Q: The target is cell division protein ZapA from Pseudomonadota, with this sequence: MSKNIDVRVGRKTYSLAAESEQDKKDLLKASASLNSLADQFIQANPSMSNEEALMLTAISIAHEYERLKEHKESDDKMMEQLHNSLAEKLENLLEKY

The starting minibinder is: NNGKPVDLNDVYGVLDDLAQLQAMYTKNHDTAIAGRIAALREPPDEDDLDVKRAGAAVDATKTDLDAFLAKKAGILAFLTRLLNQ

Here is the predicted structure of the unmutated complex.
């Protein structure tokens, strides 16, 4: 059963649709993380507009997401290369001996 | 076998790849465990979403590590037979 949940984003509150109780918990946690960062920008520069704080927050989150994504992609590539190397070496042993 | 002596460099190459793979699987599992410990608070809340996600990562990386260790054991058994013949 879907219900709306009120979440604060910056200085405004929005009514968001949630498909489950887990979705509601996820949305509340996301908004808390987002607002924690936005509040830090505002505290560092109290004259900052709400739009500026949210823009910096969005860029900061996107930047962190891209860093984590690049790290995971690098690890995945190394793992794939090692599996391919191992398979090739085992195949060579089977052909040679 | 074919009567050819086994070139130990071929064996060392396999062992080096196995060691590097094991290190990566072990690192992934250790990282997931550290993440679960960092997500826990006092008092512990096993219903916390971050705790649940971290626990799933521990389980998944454990499964992957165990699957690799089983594969490694088979490869080592093959190498042992090759070197004894």
């Amino acid at each position: 059963m879907s219900k709306n949940i009120d979440v604060r984003v910056g200085r405004k509150t929005y009514s968001l649709a949630a498909e489950s109780e887990q979705d509601k918990k996820d949305l509340l946690k996301a908004s808390a993380s987002l607002n924690s960062l936005a509040d830090q920008f505002i505290q560092a520069n109290p004259s900052m507009s709400n739009e500026e704080a949210l823009m910096l927050t969005a860029i900061s989150i996107a930047h962190e997401y891209e860093r984590l994504k690049e790290h995971k992609e690098s690890d995945d590539k190394m793992m794939e290369q090692l599996h391919n190397s191992l398979a090739e070496k085992l195949e060579n042993l089977l052909e040679k001996y | 076998n074919n009567g050819k002596p086994v070139d130990l460099n071929d064996v060392y190459g396999v062992l080096d790849d196995l060691a590097q793979l094991q290190a990566m699987y072990t690192k992934n599992h250790d990282t997931a465990i550290a993440g679960r410990i960092a997500a826990l608070r006092e008092p512990p809340d096993e219903d916390d979403l971050d705790v649940k996600r971290a626990g799933a990562a521990v389980d998944a990386t454990k499964t992957d590590l165990d699957a690799f260790l089983a594969k490694k054991a088979g490869i080592l058994a093959f190498l042992t037979r090759l070197l004894n013949q």

A: All structures and outcomes here come from computation, not from measured binding.

Q: What does D7W+D17Y+Y25Q do to the starting binder? Loop residue D7 backbone-bonds to target Y97. In the first helix, D17 hydrogen-bonds to target S85 and L86 and pairs with K89, while Y25 meets target M79 and H83.

A: It scores far below the start, with no reliable placement. Losing D17's polar network could contribute, but the substitutions cannot be separated.

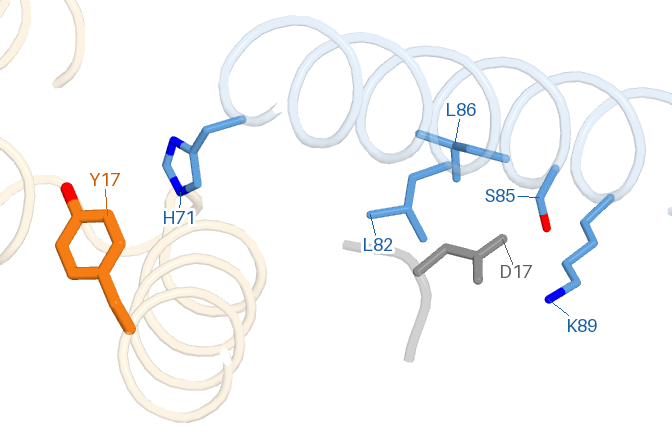
D17Y overlaid on the earlier pose near target S85, L86 and K89, with the old side chain gray, the new orange and target residues blue. In every panel, a dashed line is a polar contact in that particular model; a bond that most other predictions lack is treated as absent in the text.

Q: And D10E+Y12D+F78Y? Binder D10 touches target L93, K96 and Y97, Y12 has no steady partner, and F78, in the second helix, rests on target L93 and L94.

A: This design scores above the start and becomes the incumbent, carrying all three substitutions forward. E10 keeps the salt bridge to target K96 and now packs against it, though the Y97 hydrogen bond goes. Y78 keeps both leucines, and D12 stays uninvolved. Glutamate's longer reach may contribute.

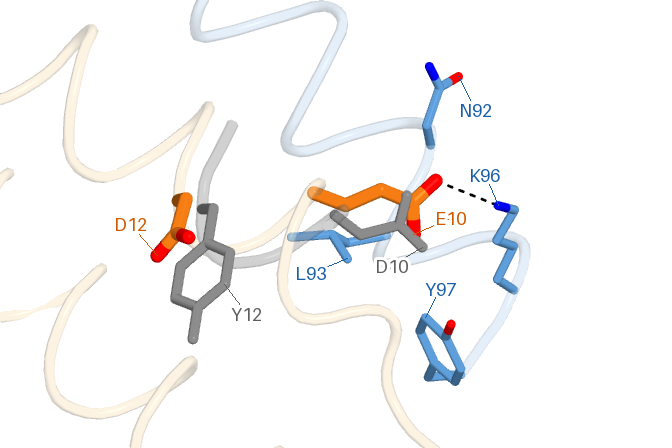
D10E+Y12D, with target L93, K96 and Y97.

Q: What about M24L+R53K+Y78L? First-helix M24 lies against target D75, M78 and M79. Second-helix R53 touches target Q22 and pairs with D26, and Y78 covers target L93 and L94.

A: It is predicted to be very harmful. L24 loses target D75, L78 loses L93, and K53 has no lasting contact. The shorter side chains probably fall short of their partners.

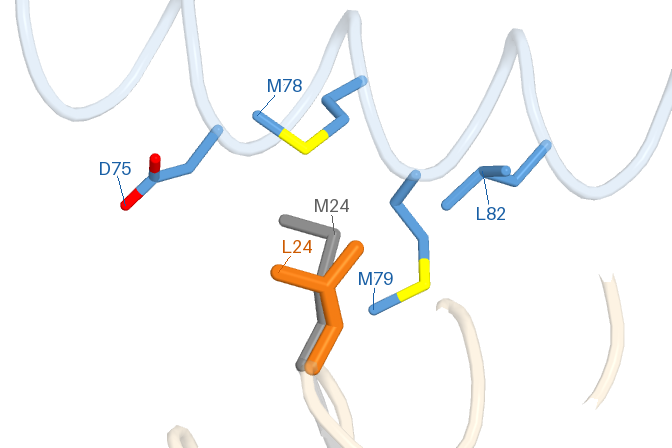
M24L beside target D75, M78 and M79.

Q: Suppose those last two substitutions come as G13S+R53K+Y78L, where first-helix G13 only grazes target K89?

A: That scores below the incumbent, though less severely. S13 hydrogen-bonds to target K89, but K53 again disengages and L78 again misses L93. Apparently keeping a positive charge or a hydrophobic group does not make up for lost reach.

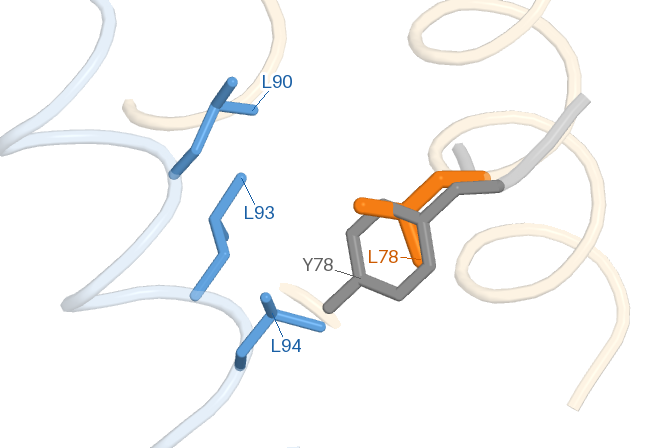
Y78L with target L90, L93 and L94.

Q: How does P5A+D17H+D48N fare? In the binder's loops, P5 backbone-bonds to target Y97 and D48 pairs with target K25. D17 holds target S85, L86 and K89.

A: It is expected to hurt. A5 keeps its backbone bond and H17 still hydrogen-bonds to target S85, but the salt bridges to K89 and K25 disappear. Removing acids that face lysines is a plausible cause.

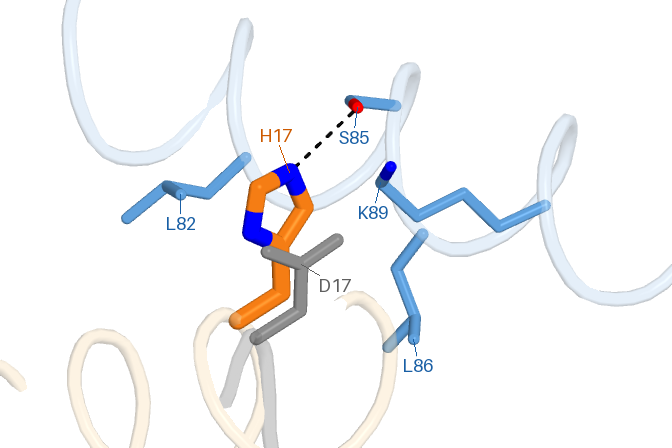
D17H among target L82, S85, L86 and K89.

Q: And M24Q+D50R+R53S? Binder M24 touches target D75, M78 and M79. Second-helix D50 bonds to target Q22 and pairs with K25 and K29, while R53 pairs with target D26.

A: The design scores below the incumbent. Q24 loses target D75, and neither R50 nor S53 finds a steady partner. Arginine at 50 may be repelled by the lysines that suited aspartate.

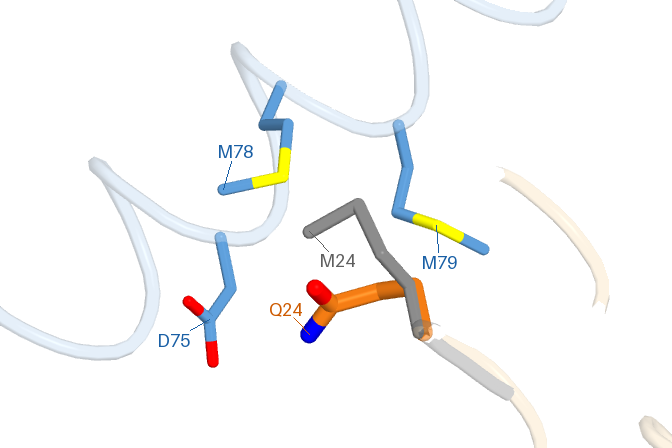
M24Q near target D75, M78 and M79, with the old binder overlaid on the new pose.

Q: What happens with M24Y+K27N+L82M? Binder M24 sits against target M78 and M79, K27 brushes target H71 and D75, and the binder's own L82 meets target Y97.

A: It scores far below the incumbent and has no dependable pose. A rigid ring may fit worse than flexible methionine at 24, though that is conjecture.

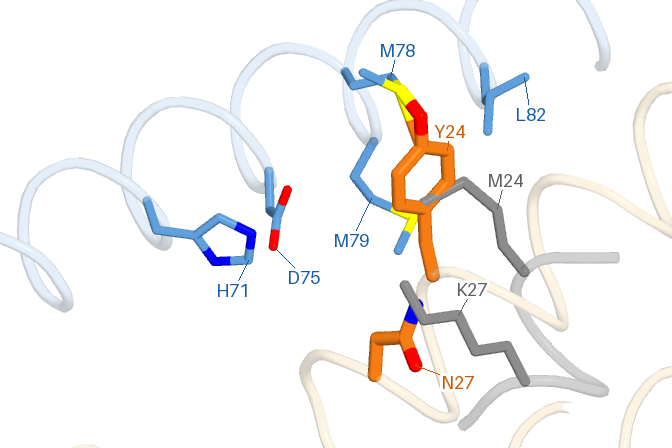
M24Y+K27N with target H71, D75, M78 and M79.

Q: Consider E10K+D48N+L79M. Binder E10 pairs with target K96 and D48 with target K25, while second-helix L79 hardly reaches target L93.

A: This is expected to hurt badly. K10 contacts target N92, L93 and Y97 but leaves K96, N48 only skims K25, and M79 stays marginal. The lost charge pairs probably outweigh the new hydrogen bonds.

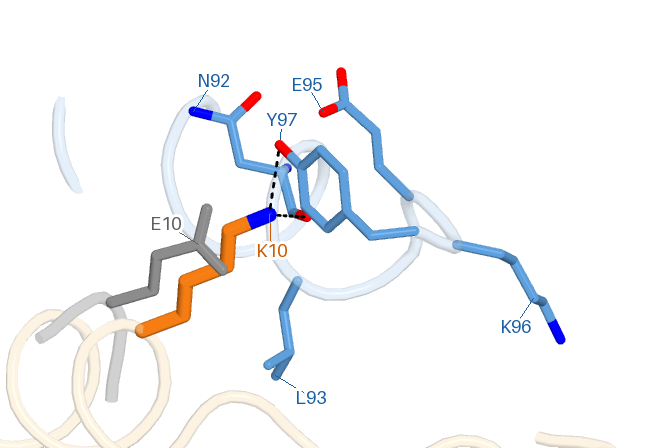
E10K near target N92, L93, K96 and Y97.

Q: What of L18A+R41K+P43N? First-helix L18 rests on target L86, while R41 and loop residue P43 have no steady target contact.

A: It scores above the incumbent and replaces it, so these substitutions carry forward. A18 only grazes target L86, which binder I75 now touches, and K41 and N43 remain uninvolved. The helices may settle differently, but the contacts do not explain the gain: that I75 contact also appears in lower-scoring designs.

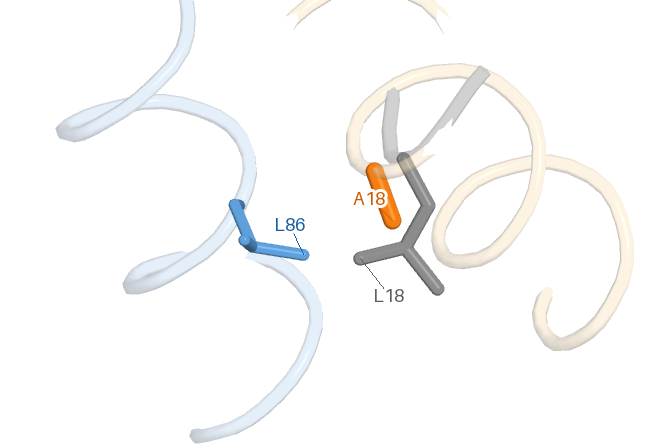
L18A beside target L86.

Q: How about N28Q+L49K+Y78Q? First-helix N28 brushes target M79, second-helix L49 lies on target E21 and Q22, and Y78 covers target L93 and L94.

A: It is predicted to be harmful. Q28 packs on target M79, but K49 loses E21 despite its opposite charge, and Q78 only skims L90 and L94. A polar amide is probably a poor cover for leucines.

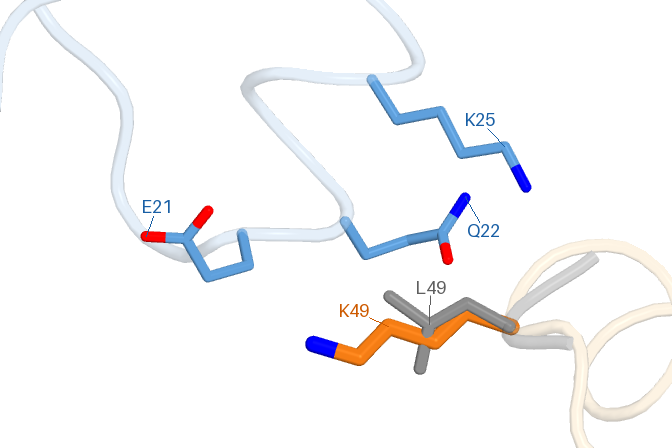
L49K with target E21, Q22 and K25.

Q: And M24I+L49R+Y78P? Binder M24 touches target D75, M78 and M79, L49 touches E21 and Q22, and Y78 touches L93 and L94.

A: That design scores far below the incumbent. R49 gains a salt bridge to target D26, but D75, E21 and L93 lose those partners, and target K25 loses its salt bridges. Proline may also distort the second helix.

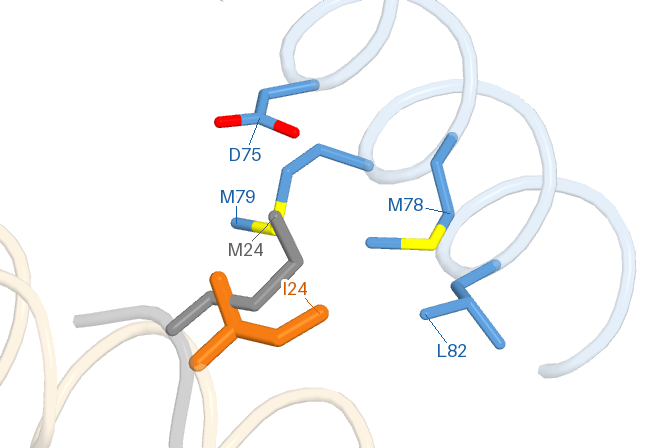
M24I near target D75, M78 and M79.

Q: What does E10I+D17N+D50A do? These binder acids pair with target lysines: E10 with K96, D17 with K89, and D50 with K25 and K29.

A: It is predicted to be very harmful. I10 packs on target K89 and L93, N17 keeps S85 and L86, and A50 disengages. Their salt bridges all vanish, suggesting that packing cannot replace charge matching here.

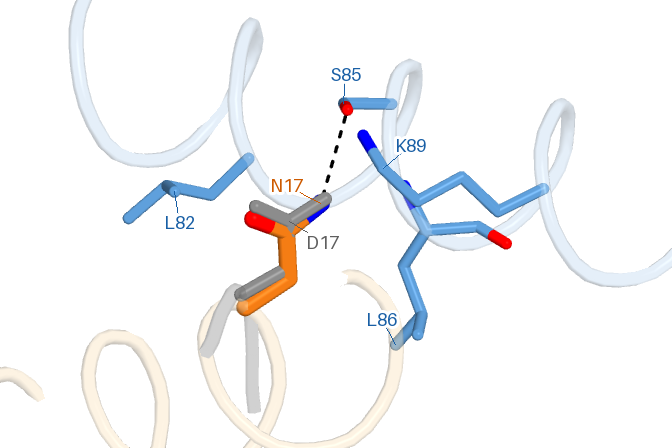
D17N with target S85, L86 and K89.

Q: Then E10M+D17S+R53W, where binder E10, D17 and R53 pair with target K96, K89 and D26 respectively?

A: It scores far below the incumbent. M10 still lies against target K96 and S17 hydrogen-bonds to K89, but neither is charged, and W53 finds no stable contact. Neutral contacts seem weak replacements for these ion pairs.

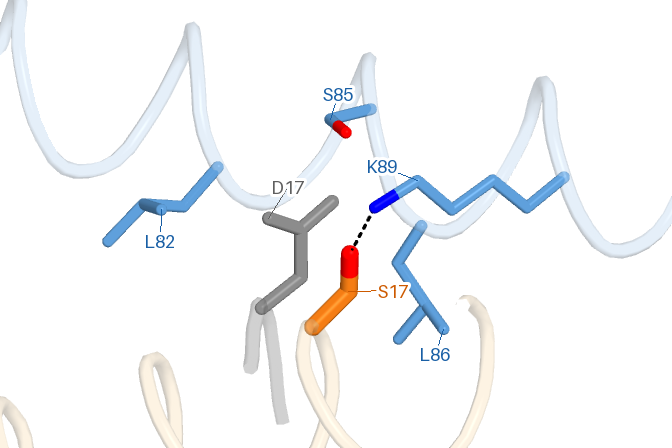
D17S beside target S85, L86 and K89.

Q: What about V6I+V14N+N28D? Binder loop residue V6 touches target Y97, first-helix V14 nestles against target L86, K89 and L90, and N28 grazes target M79.

A: The design is expected to hurt greatly, and its placement is uncertain. One possibility is that asparagine at 14 buries polar groups against leucines.

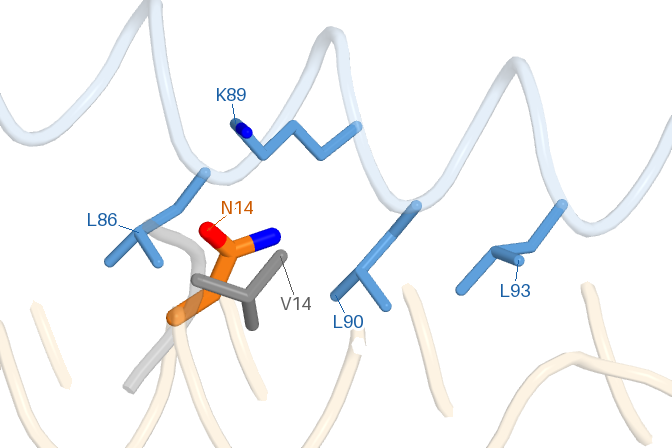
V14N among target L86, K89 and L90.

Q: How does D7E+D50Y+Y78F compare? Binder D7 backbone-bonds to target Y97, D50 pairs with target K25 and K29, and Y78 covers target L93 and L94.

A: It scores below the incumbent. E7 keeps the backbone bond, and F78 keeps both leucines and adds target L90. Y50 hydrogen-bonds to target K25 and D26 but cannot form salt bridges, and binder D48 also loses K25. Those lost pairs are the likeliest cost.

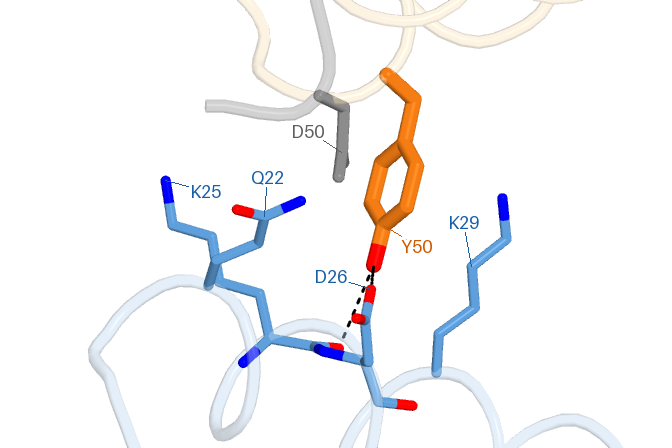
D50Y with target K25, D26 and K29.

Q: And E10Y+V14E+K71Q? Binder E10 pairs with target K96, V14 sits against target L86, K89 and L90, and second-helix K71 scarcely meets target H83.

A: This is predicted to be very harmful, with no trustworthy pose. It removes the acid facing target K96 and puts one beside leucines, either of which could be costly.

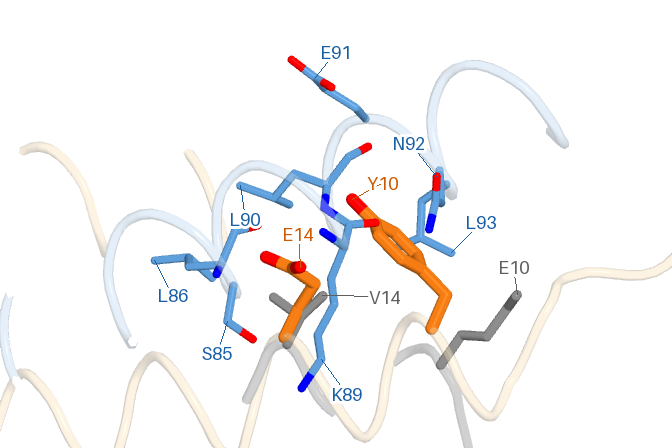
V14E+E10Y overlaid on the earlier pose near target L86, K89, L90 and L93.

Q: What comes of V14Y+Q20R+Y25H? Along the binder's first helix, V14 touches target L86, K89 and L90, Q20 touches target L82, and Y25 meets target M79 and hydrogen-bonds to H83.

A: It is expected to hurt. Y14 retains only target L86, R20 keeps L82, and H25 loses H83. Binder E10 and D17 also shed contacts, so tyrosine may be too bulky at 14.

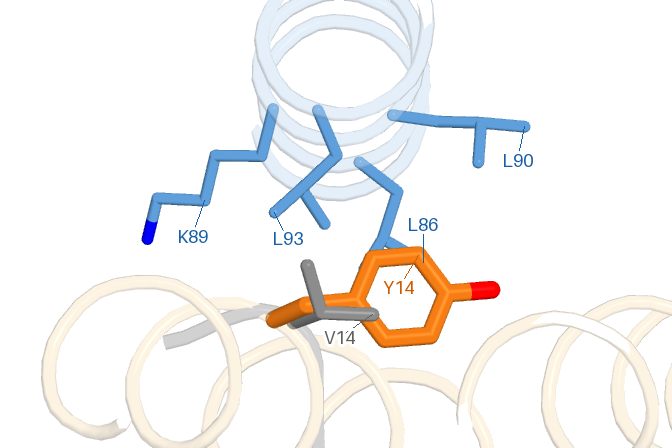
V14Y with target L86, K89 and L90.

Q: Take N1A+D17N+R53Q. The binder's terminal N1 touches target Y97, D17 pairs with target K89, and R53 meets target Q22 and pairs with D26.

A: It scores below the incumbent. A1 disengages, Q53 only brushes target Q22, and N17 hydrogen-bonds to target L82 and S85 but loses K89. Asparagine resembles aspartate in shape, which suggests that charge matters at 17.

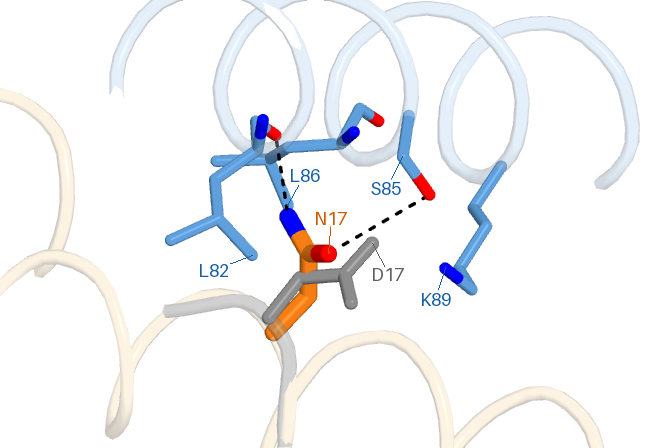
D17N near target L82, S85, L86 and K89.

Q: What about L21N+D50H+R53L? First-helix L21 sits among target M79, L82, H83 and L86, while D50 and R53 pair with target K25, K29 and D26.

A: The design scores far below the incumbent, and the pose shifts. N21 holds only target L82, and H50 and L53 lose steady contact. Weakening both a hydrophobic anchor and the charged patch probably lets the binder slide.

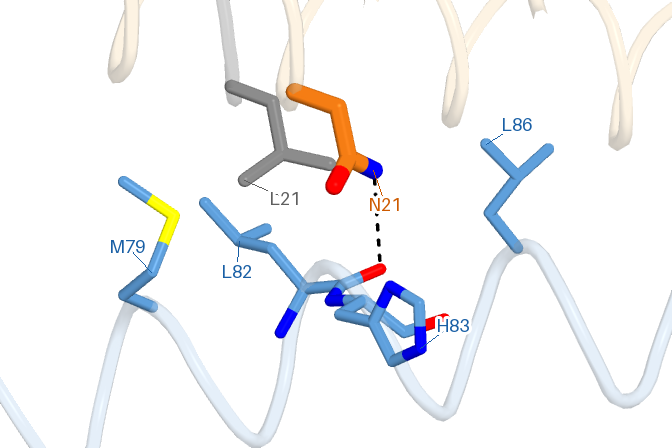
L21N with target M79, L82, H83 and L86.

Q: Which design is best overall?

A: The incumbent, D10E+Y12D+F78Y+L18A+R41K+P43N, scores far above the start and has a confidently predicted interface. Its sequence is: NNGKPVDLNEVDGVLDDAAQLQAMYTKNHDTAIAGRIAALKENPDEDDLDVKRAGAAVDATKTDLDAFLAKKAGILAYLTRLLNQ

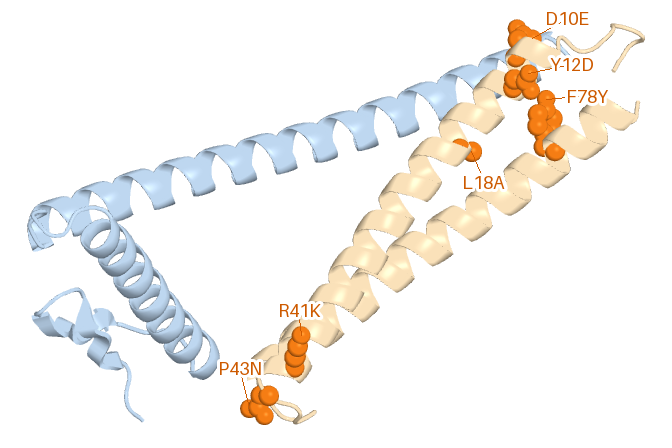
The final complex, with the target pale blue, the binder pale orange and side chains that differ from the start as orange spheres.

Q: What does this target want from a binder?

A: The predictions favor hydrophobic packing along the target's C-terminal helix, supported by matched charges. Since substitutions come in groups, each position's preference is an inference.

For packing, they favor compact V14 against target L86 and L90, L21 among target M79, L82, H83 and L86, and flexible M24 reaching target D75, M78 and M79. Binder Y25 meets target H83, and an aromatic ring at 78 covers target L93 and L94. Alanine suffices at 18.

For charge, they favor binder E10 facing target K96, D17 facing K89, D48 and D50 at the K25 and K29 patch, and R53 reaching D26.

They disfavor neutralizing or reversing those charges, swapping R53 even for lysine, replacing M24, placing polar residues at 14 or 21 or a bulky one at 14, and giving up the ring at 78.